# Editing a nanobody against the flagellar rod protein FlgB

The starting design is a nanobody (VHH) that sits across the helices of FlgB, a flagellar basal body rod protein from a Planctomycetota bacterium. All structures and binding changes here are computational predictions, not experimental observations.

Target sequence: MDDPRLTVLTRLMDVAVQRQQVHAGNLANVNTPGYKARALAFNDAFNQALDEQGLDRALAVRPEVYEPLATPADPDGNDVSSEREVAALAKNKLLFDTYSQLARGKMRLLNTAMTAAPGG

Starting nanobody: QVQLQESGGGLVQAGGSLRLSCAASGSNFIIAVMGWYRQAPGKLRELVAAITIVGFTAYADSVKGRFTISRDNAKNTVYLQMNSLKAEDTAVYYCNAFTFSAFGLYEYWGQGTQVTVSS

A model of the two together, with the target as the first chain:
Amino acid sequence: MDDPRLTVLTRLMDVAVQRQQVHAGNLANVNTPGYKARALAFNDAFNQALDEQGLDRALAVRPEVYEPLATPADPDGNDVSSEREVAALAKNKLLFDTYSQLARGKMRLLNTAMTAAPGG
Amino acid sequence: QVQLQESGGGLVQAGGSLRLSCAASGSNFIIAVMGWYRQAPGKLRELVAAITIVGFTAYADSVKGRFTISRDNAKNTVYLQMNSLKAEDTAVYYCNAFTFSAFGLYEYWGQGTQVTVSS
Repeated sequence: MDDPRLTVLTRLMDVAVQRQQVHAGNLANVNTPGYKARALAFNDAFNQALDEQGLDRALAVRPEVYEPLATPADPDGNDVSSEREVAALAKNKLLFDTYSQLARGKMRLLNTAMTAAPGG
Repeated sequence: QVQLQESGGGLVQAGGSLRLSCAASGSNFIIAVMGWYRQAPGKLRELVAAITIVGFTAYADSVKGRFTISRDNAKNTVYLQMNSLKAEDTAVYYCNAFTFSAFGLYEYWGQGTQVTVSS
């Protein structure tokens, strides 16, 4: 009965929680001299493991924190862009909420399939 | 592979309106989030608006109240209605889609469409 898509959605929600913490940490350090913004890498490693080793190995992939060095640093060496971090938090929250609702929808769809067919 | 095709860019006078469209083609995936980013010359690409498959939205503060994102899930198409355009909205606008499927977790970008707002 375990749906591998539900398992993937649960893992993605866990990764989203970790990503939220990273971007919140960046914002907390927007005024810290020398601070470099961090990001969470997961998807490429997940995809590679899935393709080469299968789902069980992909689900075991651990997210990695890294410094993208993608934004210009100000004179004190800090490269946190508060606008970009707020946008990343908002997008990450939308992704978490989407995974949560899809996971609930799959649970409801399994329960409902005995009684009614949804559209589409 | 998902392919994204943008349309609707162009030149418009300040105060005017444009409607961008982006259609995603492909099969065997869920497009969890679609949206628009923009990049002005010499600036970093920034989020403009995003919409989830269930209809939740997020907007950059600079476009709230002026831009509206919407999505037709049956067509895998996202729209950006841009009203009250300002010179600062001049940029290349990129469609973005985030997918998951049995084959992985992917983010896709369109090639971009130019929006130019003359003052």

Numbering is sequential along each chain, with no antibody scheme. In CDR3, L105 nestles among target L12, F42, N43 and F46, while binder F98 and F100 cover target L95, Y99 and L9. CDR1 and CDR2 lie along the target helix from L94 to Q101. Binder Y37 hydrogen-bonds to target K91, which also forms a salt bridge with binder E107.

Edits always refer to the binder, and each variant is compared with its parent, the best design so far.

## 1. N96V + F98R + F100Y

N96V + F98R + F100Y is predicted to be strongly deleterious. No reliable pose emerges. In the parent, binder F98 rests on target L95 and Y99, so arginine may bring charge into a greasy patch, though the other CDR3 edits could contribute.

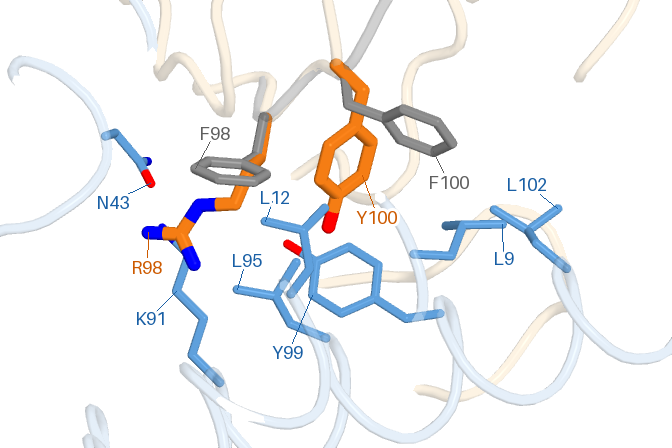
F98R and F100Y on the parent's pose near target L9, L95 and Y99, with old side chains gray, new ones orange and target residues blue. The close-ups each come from a single predicted structure, whose polar contacts are dashed; the text counts only contacts that most of the models share.

## 2. T52I + F98Y + L105Q

T52I + F98Y + L105Q scores far below the parent and cannot be placed with confidence. Glutamine plausibly suits target L12, F42 and F46 less well than leucine does, but the other edits also alter contacts, around target L94 and L95.

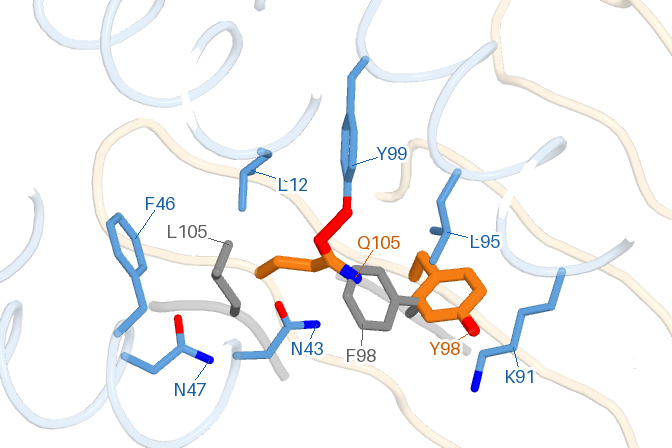
L105Q and F98Y with target L12, F46, L95 and Y99.

## 3. T52W + N96L + F103M

T52W + N96L + F103M is expected to reduce affinity sharply. The pose is uncertain. Binder N96 and F103 only graze the target in the parent, whereas T52 sits against target L94 and T98, where tryptophan may not fit.

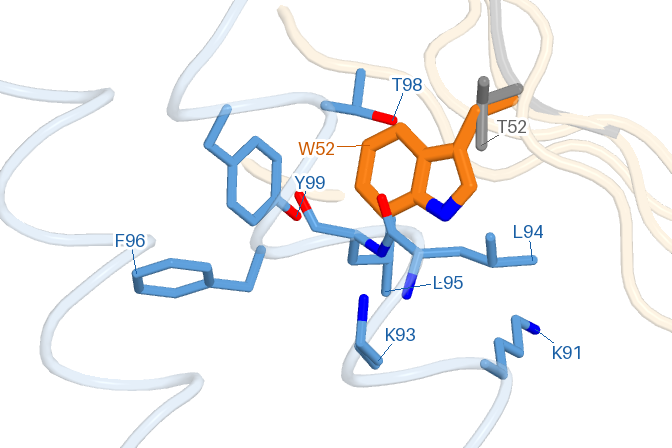
T52W on the parent's pose, beside target L94 and T98.

## 4. I30E

With I30E, the modelled interaction gets much stronger. The CDR1 isoleucine has no stable partner, while glutamate forms a salt bridge with target R5, the likely source of the gain. Binder V54 also picks up target T98 and L102, although binder F98 loses target L95. This variant becomes the parent.

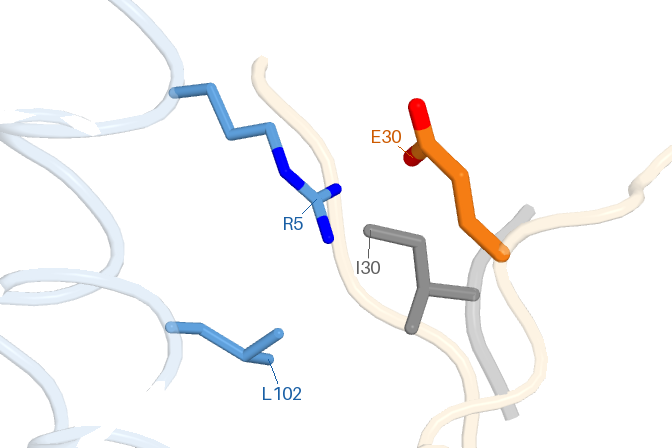
I30E with target R5 and L102.

## 5. I53F + V54Q + F56L

I53F + V54Q + F56L scores far below the parent. The pose shifts: binder positions 53 and 54 leave target L102 for the region around M107, and L56 only brushes the helix that phenylalanine covered. The new packing apparently cannot replace CDR2's original seating.

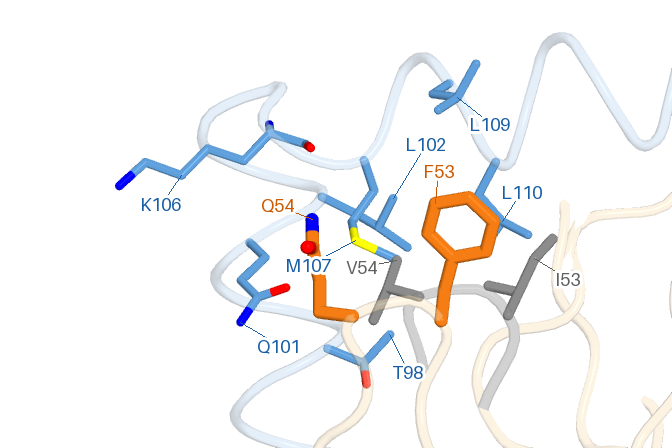
I53F and V54Q with target L102, M107, L109 and L110.

## 6. T57S + L105F + E107Q

T57S + L105F + E107Q is predicted to be highly deleterious, leaving no trustworthy pose. Phenylalanine may be too bulky for the leucine's site, and glutamine removes a negative charge near target K91. Neither effect is isolated.

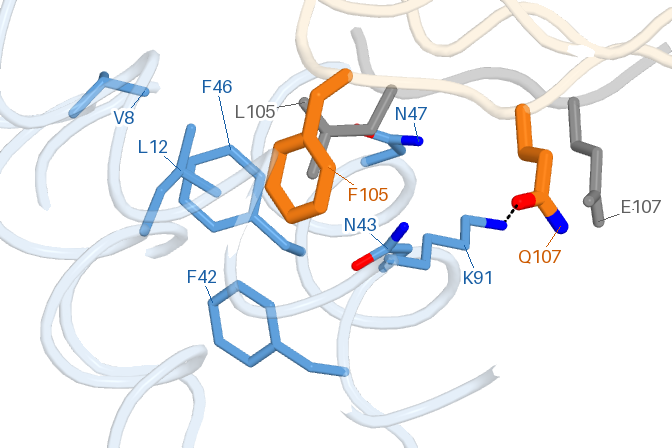
L105F and E107Q with target L12, F42, F46 and K91.

## 7. A32L + V54F + G104N

A32L + V54F + G104N is expected to enhance affinity. Binder L32 reaches target T98, Y99 and L102, where alanine makes no lasting contact, and binder F54 covers the same residues as valine with a larger surface. In CDR3, N104 adds hydrogen bonds to target N47 and D51. Any of these could help, and all are carried forward.

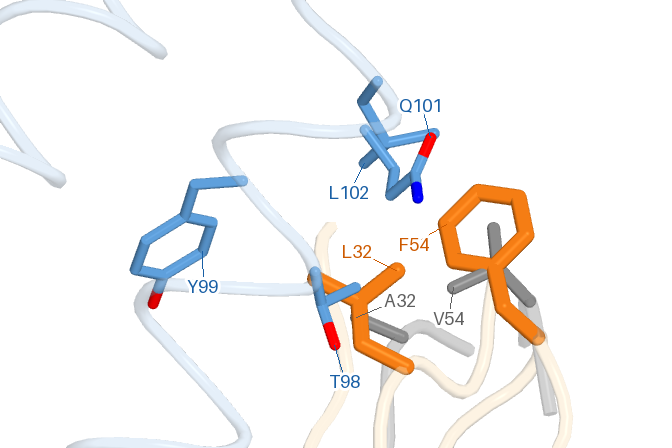
A32L and V54F with target T98, Y99, Q101 and L102.

## 8. F103D

F103D makes the modelled interaction much weaker, with no dependable pose. In the current parent, this CDR3 ring lies against target P4, R5, V8 and L55. Aspartate might seem a match for the arginine, but the site appears to need nonpolar bulk.

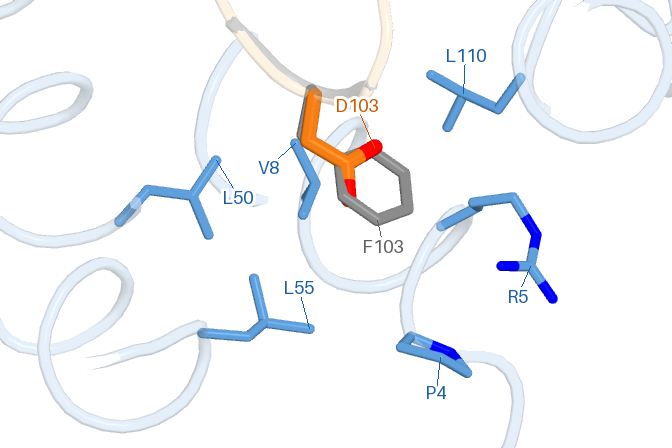
F103D with target P4, R5, V8 and L55.

## 9. F54T + L105H + E107D

F54T + L105H + E107D scores far below the parent. Binder D107 keeps the salt bridge, and T54 and H105 gain hydrogen bonds to target Q101 and N43, respectively. However, threonine gives up target T98 and L102, and histidine brings polarity into a largely hydrophobic site. The added bonds seem not to repay those costs.

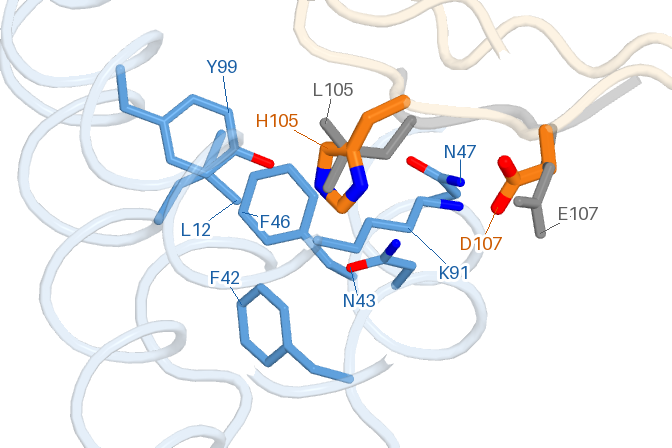
L105H and E107D with target N43, F46 and K91.

## 10. V33N + F103M + N104S

V33N + F103M + N104S is expected to reduce affinity greatly. No convincing pose is found, so the cause is unclear. The edits put at risk the packing on target L95, the ring contact around target V8, and the hydrogen bonds to target N47 and D51.

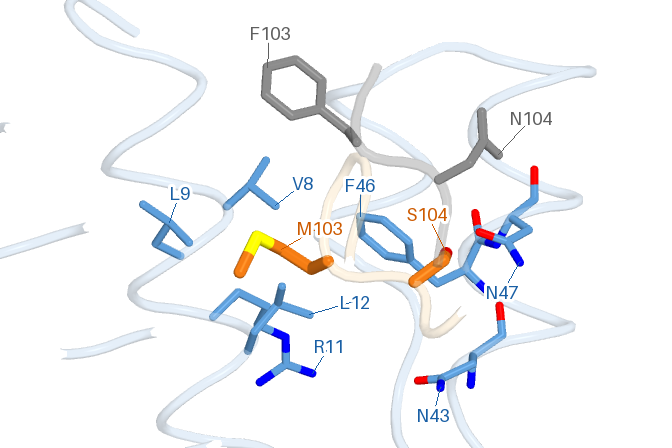
F103M and N104S on the parent's pose, near target V8, F46 and N47.

## 11. V33T + A58Y + A102L

V33T + A58Y + A102L is predicted to be deleterious. Binder T33 still meets target L95, but binder Y58 trades target L94 for A90, and the new CDR3 leucine finds no steady partner. Tyrosine may be the wrong shape to stay on that helix patch.

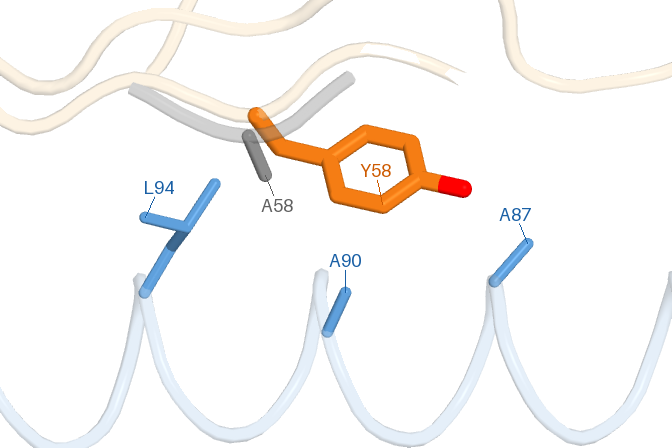
A58Y with target A87, A90 and L94.

## 12. F54V

The reversion F54V scores below the parent. Valine keeps target Q101 but loses T98 and L102, and binder L32 also slips off target T98. This isolates one edit from variant 7 and shows that phenylalanine contributes here, probably through its longer reach.

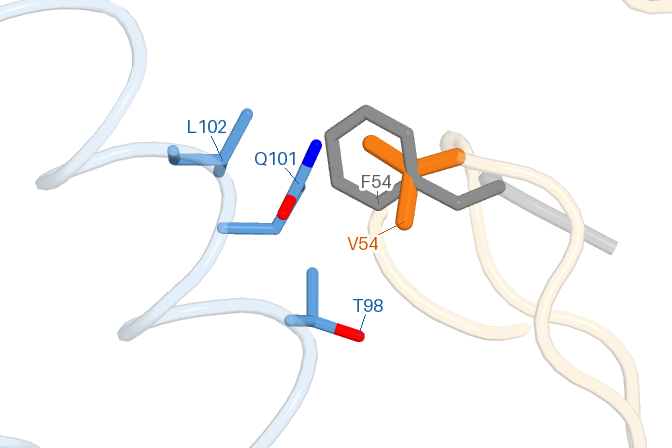
F54V with target T98, Q101 and L102.

## 13. A50L + E107S

With A50L + E107S, the modelled interaction gets far weaker and the pose becomes unreliable. Serine cannot keep the salt bridge to target K91, and leucine may crowd target L94, which alanine only skims. Either could be responsible.

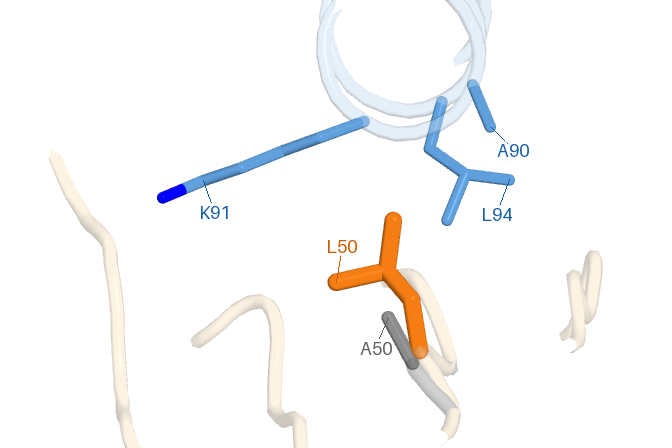
A50L on the parent's pose, near target A90, K91 and L94.

## 14. A50G + L105R

A50G + L105R is predicted to be severely deleterious. Glycine, like alanine, hardly engages target L94. Arginine hydrogen-bonds to target N43 but abandons F42 and F46, suggesting again that polar bonds replace this packing poorly. The binder framework also loses hydrogen bonds to target K91 and R84.

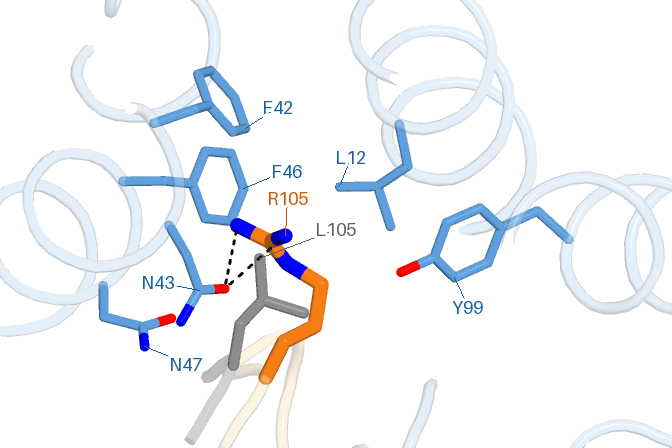
L105R with target L12, F42, N43 and F46.

## 15. T52N + A58I

T52N + A58I is predicted to be beneficial. Binder N52 keeps target L94 and adds packing and a hydrogen bond with T98. Binder I58 also holds target L94 while reaching A90 and K91. Both seem to extend CDR2's grip, though their shares are unknown, and both pass into the new parent.

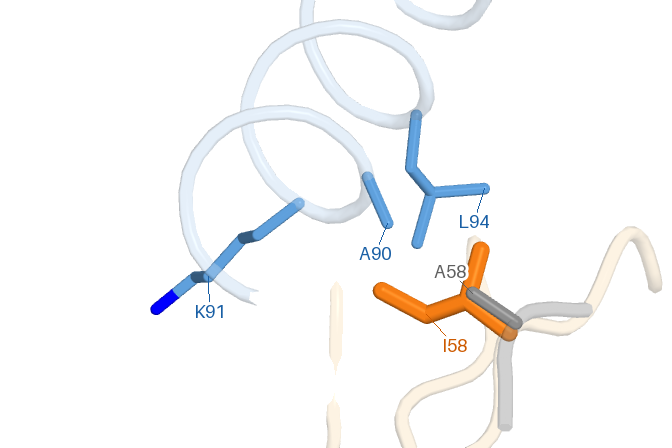
A58I with target A90, K91 and L94.

## 16. N52F + F54I

N52F + F54I scores far below the parent, with no well-defined pose. Phenylalanine cannot supply asparagine's hydrogen bond to target T98 and may crowd the helix, while isoleucine removes the useful ring at binder position 54.

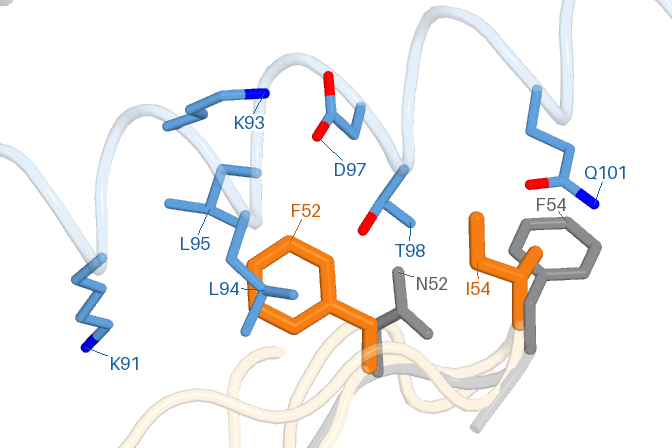
N52F and F54I on the parent's pose, near target L94, T98 and Q101.

## The final design and what FlgB wants

The best design is variant 15, which carries I30E + A32L + T52N + V54F + A58I + G104N. It scores far above the start, with a confidently predicted interface.

Final sequence: QVQLQESGGGLVQAGGSLRLSCAASGSNFEILVMGWYRQAPGKLRELVAAINIFGFTIYADSVKGRFTISRDNAKNTVYLQMNSLKAEDTAVYYCNAFTFSAFNLYEYWGQGTQVTVSS

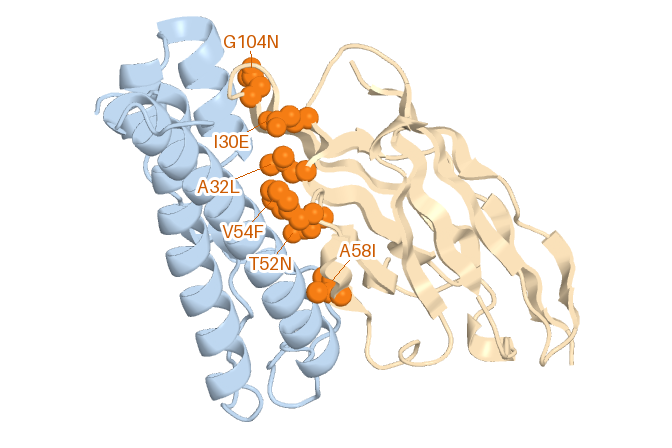
The final complex, with the target pale blue, the binder pale orange and side chains that differ from the start as orange spheres.

The predictions favor hydrophobic coverage of two areas. Along the target helix from A90 to L102, that means binder L32, V33, I58 and F98, plus an aromatic ring at 54. Against the target's earlier helices, it means phenylalanine at binder 103 and leucine at 105.

Around these patches, the predictions favor matched polar groups: acidic side chains at binder 30 and 107 for target R5 and K91, and asparagines at binder 52 and 104 for target T98, N47 and D51. Single edits support the choices at 30, 54 and 103, while the rest are inferred from contacts and combined edits.

They disfavor charge or polarity in place of the hydrophobic anchors, even when new hydrogen bonds form. Every variant replacing binder L105 scores far lower, and large side chains at binder 50 or 52 also look best avoided, though these edits always come with others.